Engineer: Which surface of the target does this binder cover?

Analyst: Mostly a patch of strands and adjoining loops on glycine cleavage system protein H from a Thermoprotei archaeon, where hydrophobic side chains lie among charged ones.

Engineer: The target sequence is: MKWALELEAEFREDLYYEDTHAWLKVEGDLARIGVDDVAQRAAGRIIYVNPLRPGAHVLRGKPLVSLESRKWVGFVNAPITGVVVEVNEEVLRRPSLINEDPYGKGWIVLVKPSNLEEDLAHLRKGEEAREWFMNEVRKLLRKVT

The starting design, an 83-residue minibinder, is: SEEEEKFLKLFKKFIRTEMRFLNTEDEEEKERLEREMFRLLRELRRLYEKLIPKEEKEGKPFSFSRDNYKAFRKAEKRFLDFQ

Modelled complex:
Amino acid sequence: MKWALELEAEFREDLYYEDTHAWLKVEGDLARIGVDDVAQRAAGRIIYVNPLRPGAHVLRGKPLVSLESRKWVGFVNAPITGVVVEVNEEVLRRPSLINEDPYGKGWIVLVKPSNLEEDLAHLRKGEEAREWFMNEVRKLLRKVT
Amino acid sequence: SEEEEKFLKLFKKFIRTEMRFLNTEDEEEKERLEREMFRLLRELRRLYEKLIPKEEKEGKPFSFSRDNYKAFRKAEKRFLDFQ
């Protein structure tokens, strides 16, 4: 089960990304946040998701969500400063949705940003994000081969 | 190894405790959680010191333990800087 992963990981061009593999999609005055395909593949089957709750304030770069698999635990840091307004209850009940559909049903939190334009400037998008993402895929491939 | 499994189990407990600390507004609970985080951090540091020389000796390119150790160092720094 350690064959190549390099061409199976999906990159989504319409998202912003940061170094802990959070993706961010701007939806009106809210930001939808989840983890990208590299992170979910690297972690293995996600068995526990622990986000900041609705109403909690988070600063960009600070812990937003913790994720666990059998052999791994990690944080997803907040890509932006804001207030958590919603958590995906389906993911809390069935964490493996993050593995199955990381960009869709596997979304984790909605945040109302307090300084969106400034915070987005610190995130990767477009070609920069693609280059970073492909480099992360190569790092993952070396880990499993 | 049993020591690596123990480290991971305790680190998960530390992270869960930290998330609960971040999510609660009850001052008594915050103080209790902070004390638990200190206790866990001391035990984790002791295990880390034991385990890191073994990890370096094996020289493996892939290791969940290496990722978990990096996450531990970041969590330790975050917690101690807050103090």
């Amino acid at each position: 089960m350690k064959w190549a992963l390099e061409l199976e990981a999906e990159f989504r061009e319409d998202l912003y990304y940061e170094d802990t593999h959070a993706w961010l999609k701007v939806e009106g005055d809210l930001a939808r946040i989840g983890v990208d395909d590299v992170a979910q593949r690297a972690a293995g089957r996600i068995i526990y998701v622990n986000p900041l709750r609705p109403g909690a304030h988070v600063l960009r770069g600070k812990p937003l969500v913790s994720l666990e698999s059998r052999k791994w635990v990690g944080f997803v840091n907040a890509p932006i400063t804001g207030v958590v307004v919603e958590v995906n209850e389906e993911v809390l009940r069935r964490p493996s949705l993050i593995n199955e559909d990381p960009y869709g049903k596997g979304w984790i939190v909605l945040v109302k940003p307090s300084n969106l334009e400034e915070d987005l400037a610190h995130l990767r998008k477009g070609e920069e994000a693609r280059e970073w993402f492909m480099n992360e895929v190569r790092k993952l491939l070396r880990k499993v081969t | 190894s049993e020591e690596e499994e123990k480290f991971l189990k305790l680190f998960k407990k530390f992270i869960r405790t930290e998330m609960r600390f971040l999510n609660t507004e009850d001052e008594e609970e915050k103080e209790r959680l902070e004390r638990e985080m200190f206790r866990l951090l001391r035990e984790l540091r002791r295990l880390y010191e034991k385990l890191i020389p073994k990890e370096e000796k094996e020289g493996k390119p892939f290791s969940f333990s290496r990722d978990n150790y990096k996450a531990f160092r970041k969590a330790e720094k975050r917690f101690l800087d807050f103090q």

How is each step judged?

Analyst: Against the baseline, the best design so far, and only a swap that improves on it is carried forward. All structures and effects are computed predictions, not measurements.

Engineer: Binder Glu34, in helix 2, has no steady contact with the target. How does E34F compare with the baseline in affinity?

Analyst: It is predicted to match it closely. Phenylalanine finds no partner either, which probably explains the tie, though binder Glu25 and Phe64 lose contacts with target Arg53 and Trp72, respectively.

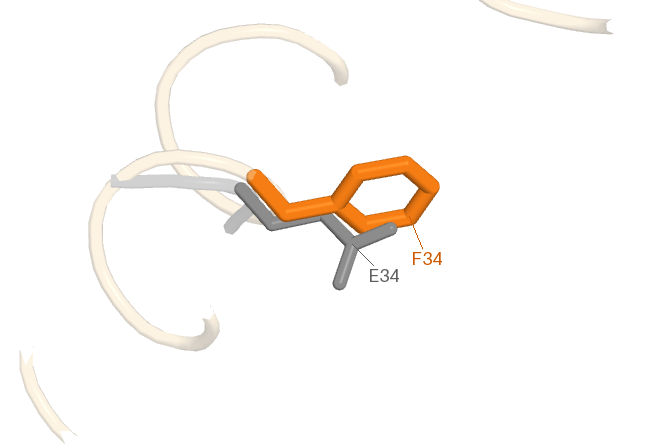
E34F, with the old side chain gray and the new one orange; target residues, blue in close-ups, are too distant to appear here. Each close-up shows one of several predicted models, with close polar atoms joined by dashes; the text counts only contacts that most of the models share.

Engineer: Binder Leu22, in helix 1, rests against target Leu52. Is L22V a gain-of-affinity swap?

Analyst: No, predicted affinity drops sharply. Valine still touches Leu52, but binder Asn23 loses its hydrogen bond to the backbone of target Pro51, and binder Phe64 leaves target Trp72. A shorter, beta-branched residue may seat the helix less well.

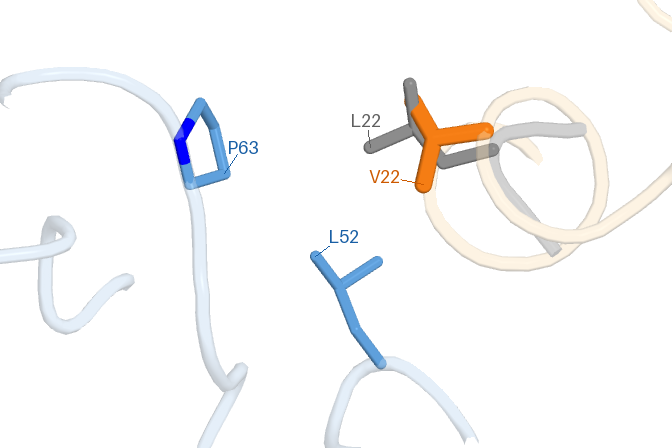
L22V beside target Leu52 and Pro63.

Engineer: Binder Asn23 hydrogen-bonds to the backbone of target Pro51 and Arg53, and lies against Leu52 and Arg53. Is N23M harmful or helpful?

Analyst: Very harmful, the prediction suggests. Methionine keeps the packing but none of the hydrogen bonds, and binder Lys12, Leu22 and Glu25 each lose a contact. This exposed target backbone seems to need a polar partner.

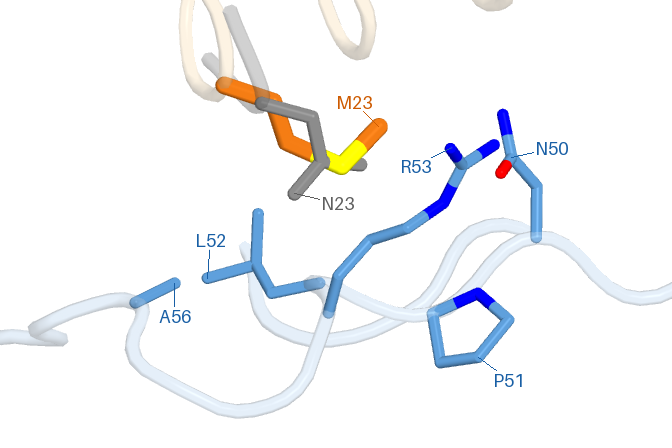
N23M with target Pro51, Leu52 and Arg53.

Engineer: Binder Lys12, in helix 1, lies along target Glu68 and Val73 and hydrogen-bonds to the backbone of Ser69 and Arg70. Suppose someone swaps in K12L. Is that an upgrade?

Analyst: No, a large predicted downgrade. The binder cannot be placed reliably, so its new contacts are unknown. Losing the amine that holds the target backbone is a plausible cause.

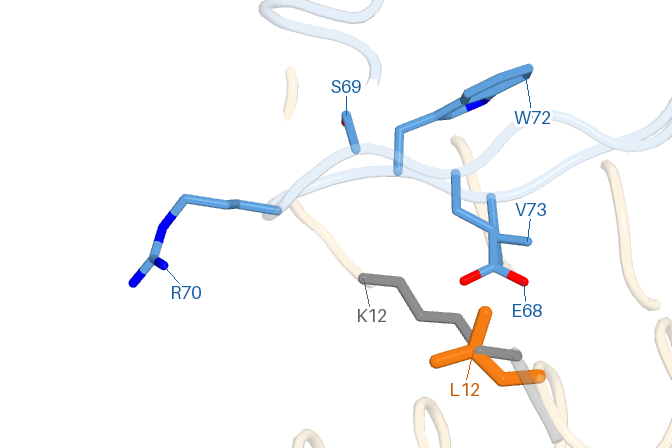
K12L with target Glu68, Ser69, Arg70 and Val73.

Engineer: Binder Phe14, also in helix 1, makes no lasting target contact. Is F14Y likely to hurt the interaction?

Analyst: No, it is predicted to help, and it joins the baseline. Tyrosine also stays off the target, while binder Leu22 shifts from target Leu52 to Pro63. The added hydroxyl may act indirectly, but the contacts don't explain the gain.

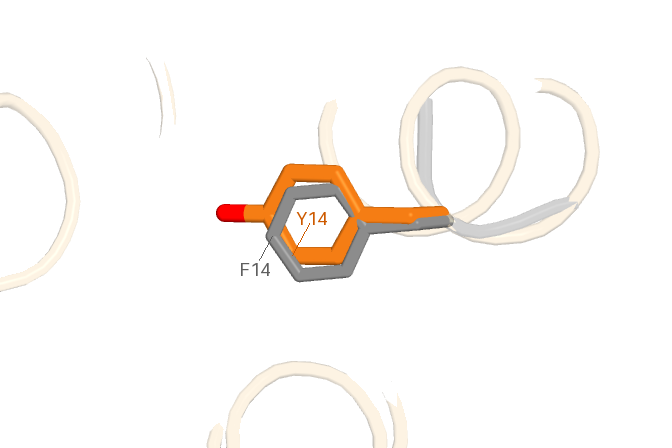
F14Y, with no target residue near enough to draw.

Engineer: With Tyr14 in place, binder Asn23 still bonds to the backbone of target Pro51 and Arg53. How does N23R compare?

Analyst: Its predicted affinity falls far short of the baseline. Arginine hydrogen-bonds to target Asn50 instead and puts its positive charge close to Arg53. Lost backbone bonds and repulsion probably both count against it.

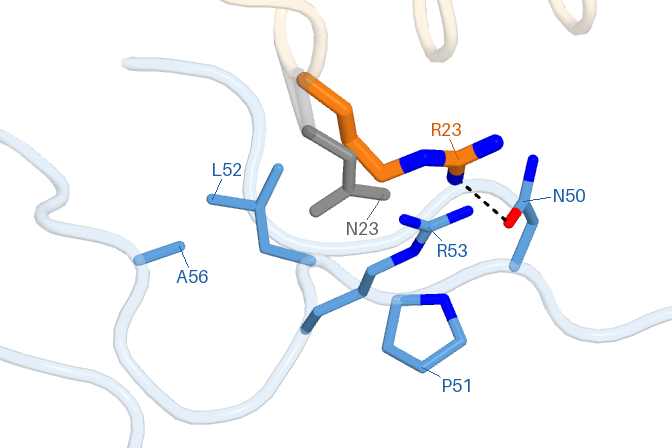
N23R with target Asn50, Pro51 and Arg53.

Engineer: Binder Lys12 still touches target Glu68 and Val73 and bonds to Ser69 and Arg70. Does K12L gain affinity on this baseline?

Analyst: No, it greatly reduces computed affinity. Leucine touches Glu68 and Val73 but cannot make the backbone bonds. Binder Leu8 also leaves target Trp72, and binder Arg16 leaves target Tyr48, suggesting that the lysine helps position the helix.

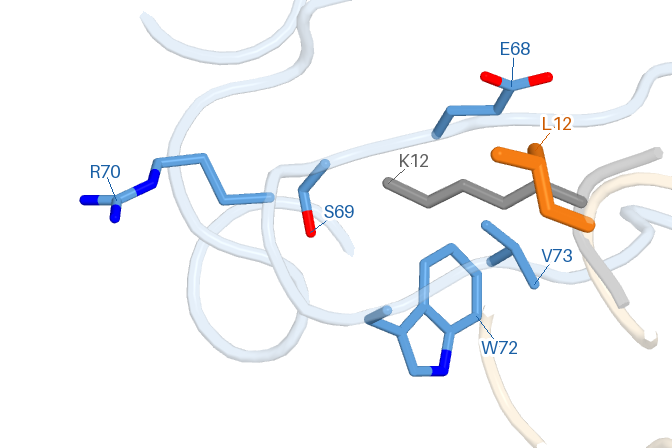
K12L near target Glu68, Trp72 and Val73.

Engineer: K12R keeps a positive charge where that lysine meets the target backbone. Is it harmful or helpful?

Analyst: Harmful, according to the prediction. Arginine retains the packing and backbone bonds and even adds a salt bridge to target Glu68, so the contacts don't account for the loss. Perhaps its broader tip fits less comfortably.

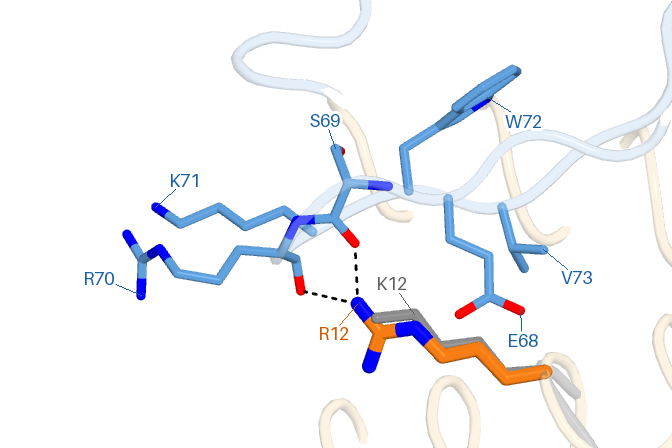
K12R with target Glu68, Ser69 and Arg70.

Engineer: Binder Glu18, in helix 1, leans on target Phe75. Would E18T be an upgrade for binding?

Analyst: No, a predicted downgrade. Threonine still touches Phe75, and binder Leu22 regains target Leu52, but binder Arg78 and Arg16 lose target Phe75 and Tyr48, respectively. Threonine is shorter and less suited to a helix, which may disturb the surrounding fit.

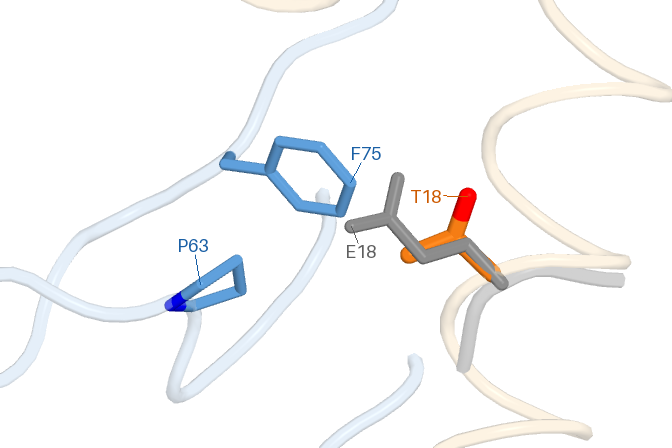
E18T beside target Pro63 and Phe75.

Engineer: N23L replaces the binder asparagine bonded to target Pro51 and Arg53 with a nonpolar residue of similar size. Is that likely to hurt?

Analyst: Yes, it is expected to hurt badly. Leucine sits against target Leu52 and Arg53 without hydrogen bonds, and binder Lys12 loses its bond to target Arg70. As with methionine, filling the space seems insufficient.

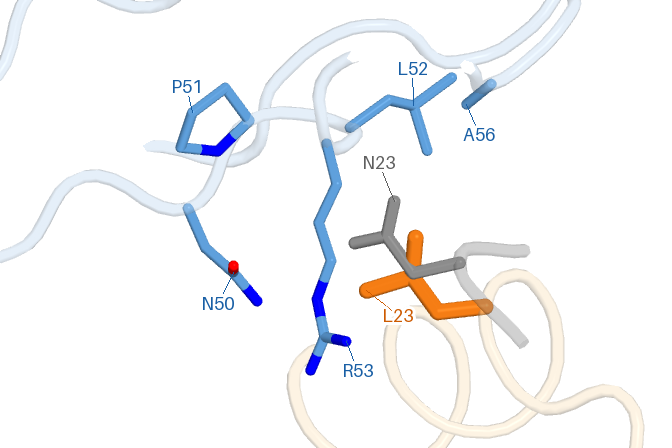
N23L with target Pro51, Leu52 and Arg53.

Engineer: Binder Ile15, in helix 1, sits on target Val73 and Phe75. How does I15F compare with the baseline?

Analyst: It falls short in predicted affinity. Phenylalanine keeps both contacts and adds target Gly74, and binder Leu22 regains target Leu52. More contacts need not mean a better fit, and the ring may be too bulky for this spot.

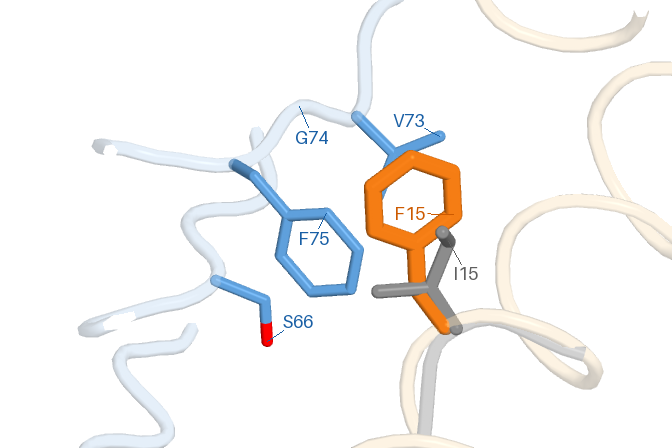
I15F with target Val73, Gly74 and Phe75.

Engineer: Binder Asp81, in helix 3, only grazes target Lys62. Does D81Q improve affinity?

Analyst: No, modelled affinity is essentially unchanged, so Asp81 stays. Glutamine hydrogen-bonds to Lys62, but a bond at the rim probably offers little over bonding to water.

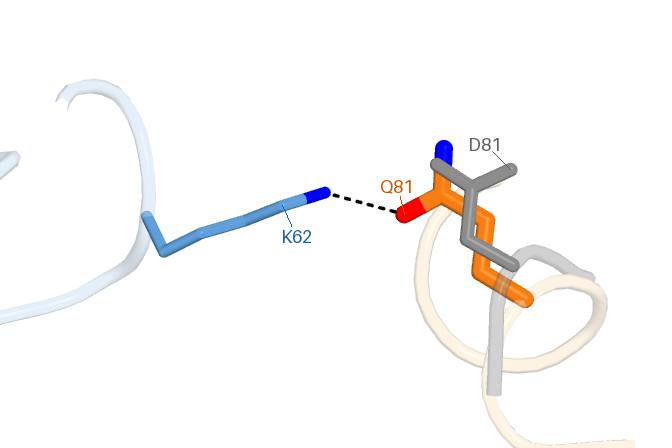
D81Q beside target Lys62.

Engineer: N23Q lengthens the binder side chain that holds the backbone of target Pro51 and Arg53. Is it harmful or helpful?

Analyst: Neither, by the prediction. Glutamine loses Pro51 but keeps the packing and bonds to both backbone and side chain of Arg53, while binder Met19 picks up target Val65. Holding the Arg53 backbone may be enough.

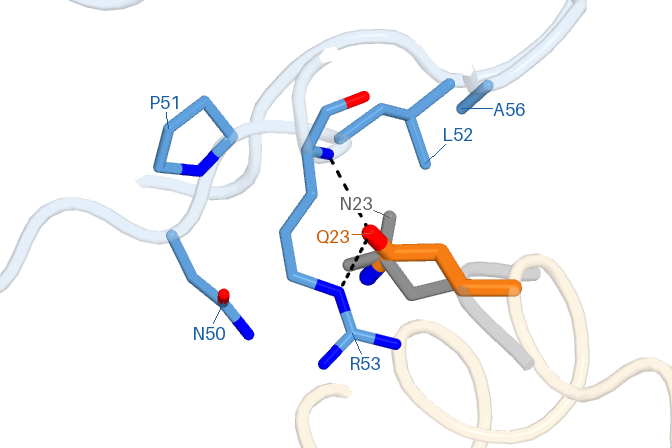
N23Q with target Pro51, Leu52 and Arg53.

Engineer: Binder Arg16, in helix 1, lies against target Tyr48 and forms a salt bridge with Glu68. Would R16N be an upgrade?

Analyst: No, a computed downgrade. Asparagine keeps the Tyr48 contact, but the salt bridge disappears. A short, neutral side chain is probably a poorer partner for the acidic Glu68.

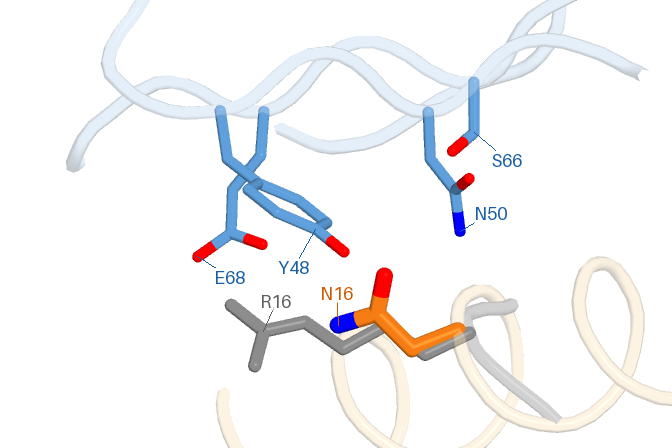
R16N with target Tyr48 and Glu68.

Engineer: K12A trims the binder lysine that spans target Glu68, Ser69, Arg70 and Val73. Is that likely to hurt?

Analyst: Yes, it is predicted to hurt. Alanine touches only Val73, and the missing backbone bonds likely matter. The loss is milder than with leucine, so poorly fitting bulk may carry a cost of its own.

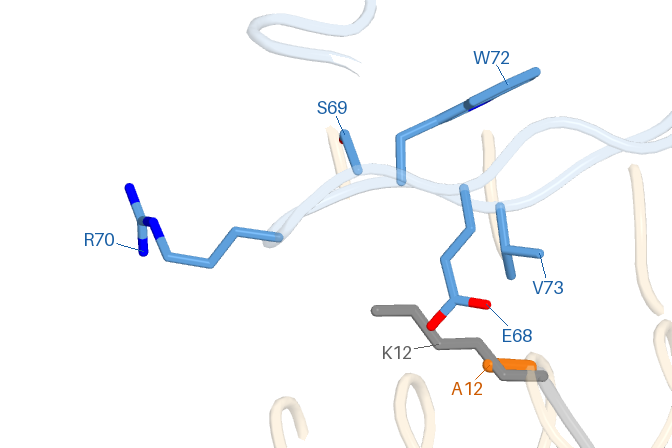
K12A with target Glu68, Ser69, Arg70 and Val73.

Engineer: N23S puts a small hydroxyl where the binder's amide meets target Pro51 and Arg53. How does it compare with the baseline?

Analyst: The two are about level in predicted affinity, and Asn23 remains. Serine keeps the Arg53 backbone bond. Binder Met19 gains target Val65 and binder Leu22 regains target Leu52, while binder Glu18 leaves target Phe75. Every tolerated residue here makes that backbone bond, which suggests it is the important one.

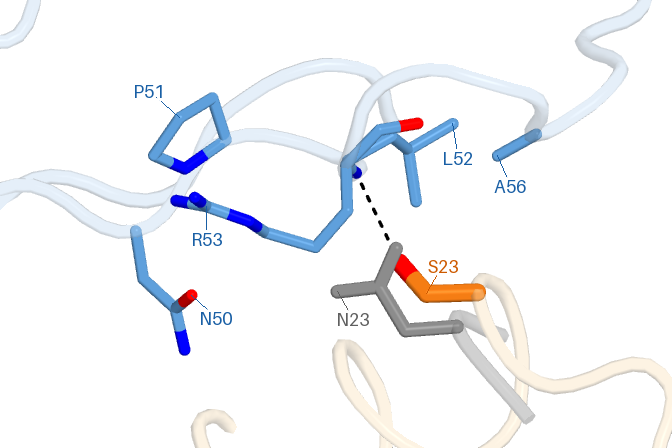
N23S with target Leu52 and Arg53.

Engineer: Binder Arg16 engages both target Tyr48 and Glu68. Is R16K a gain-of-affinity swap?

Analyst: No, it reduces predicted affinity. Lysine keeps the salt bridge but loses Tyr48, and binder Lys12 also pairs with Glu68. Taken with the asparagine result, this suggests the position needs both aromatic contact and charge pairing.

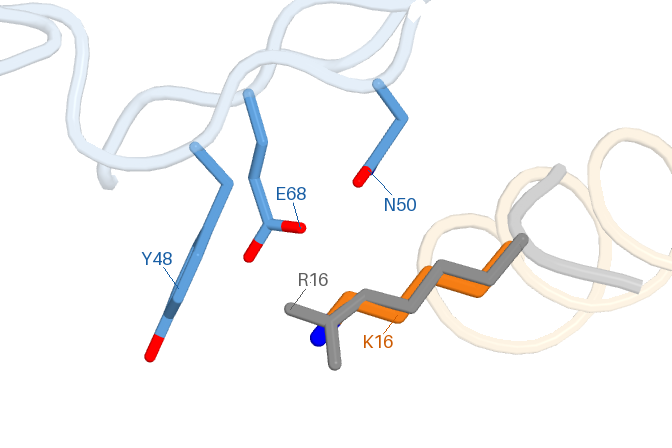
R16K with target Tyr48, Asn50 and Glu68.

Engineer: Binder Ile15 still lies against target Val73 and Phe75. Is I15V harmful or helpful?

Analyst: Helpful, the prediction suggests, and Val15 enters the baseline. It keeps both contacts, while binder Met19 gains target Val65 and binder Leu22 regains target Leu52, though binder Arg78 loses Phe75. One carbon fewer may let the helix settle more snugly.

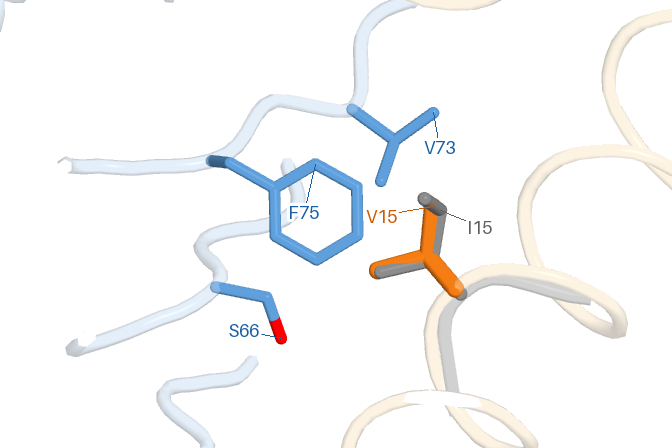
I15V with target Ser66, Val73 and Phe75.

Engineer: With Val15 present, binder Glu18 still rests on target Phe75. Would E18T be an upgrade here?

Analyst: No, a predicted downgrade again. Threonine keeps Phe75, while binder Phe64 loses target Ala43. Different contacts disappear on the two baselines, so the shared cause may be threonine's poor fit in a helix.

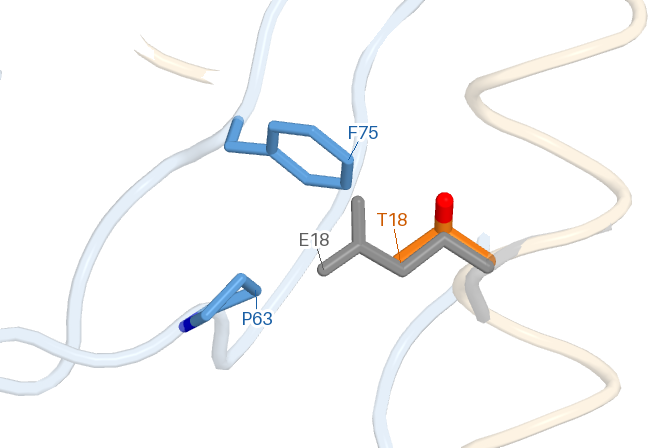
E18T near target Pro63 and Phe75.

Engineer: Which design comes out best overall?

Analyst: F14Y+I15V, which is predicted to bind far better than the start and has a confidently modelled interface. Its sequence is: SEEEEKFLKLFKKYVRTEMRFLNTEDEEEKERLEREMFRLLRELRRLYEKLIPKEEKEGKPFSFSRDNYKAFRKAEKRFLDFQ

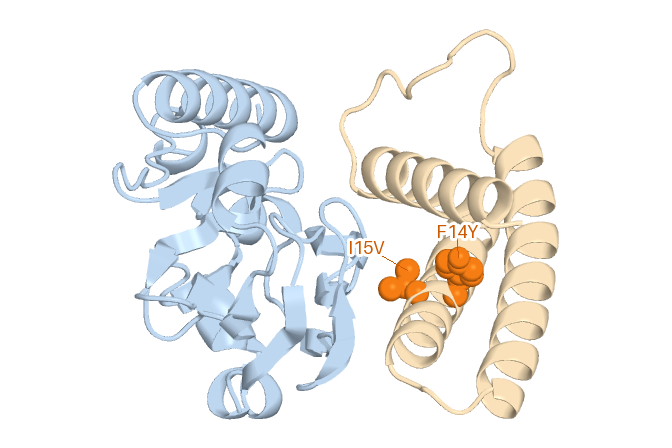
The final complex, with the target pale blue, the binder pale orange and the changed side chains as orange spheres.

Engineer: What does this target want from a binder?

Analyst: The predictions favor a helix with a hydrophobic center and polar anchors. Binder Phe11, Val15, Met19 and Leu22 cover the patch around target Leu52, Pro63, Val73 and Phe75, with compact valine preferred at 15 and leucine over valine at 22. Helix 3 adds contacts through binder Phe64, Asp67, Asn68 and Arg78, whose importance is untested.

For the binder's anchors, they favor lysine at 12 against the backbone of target Ser69 and Arg70, and arginine at 16 for target Tyr48 and Glu68. Position 23 suits asparagine, glutamine or serine, bonded to the backbone of target Arg53. Tyrosine is preferred at 14, away from the interface. They disfavor nonpolar residues at 12 or 23, arginine at 23, a bulky ring at 15, threonine at 18, and even exchanging lysine and arginine at 12 or 16.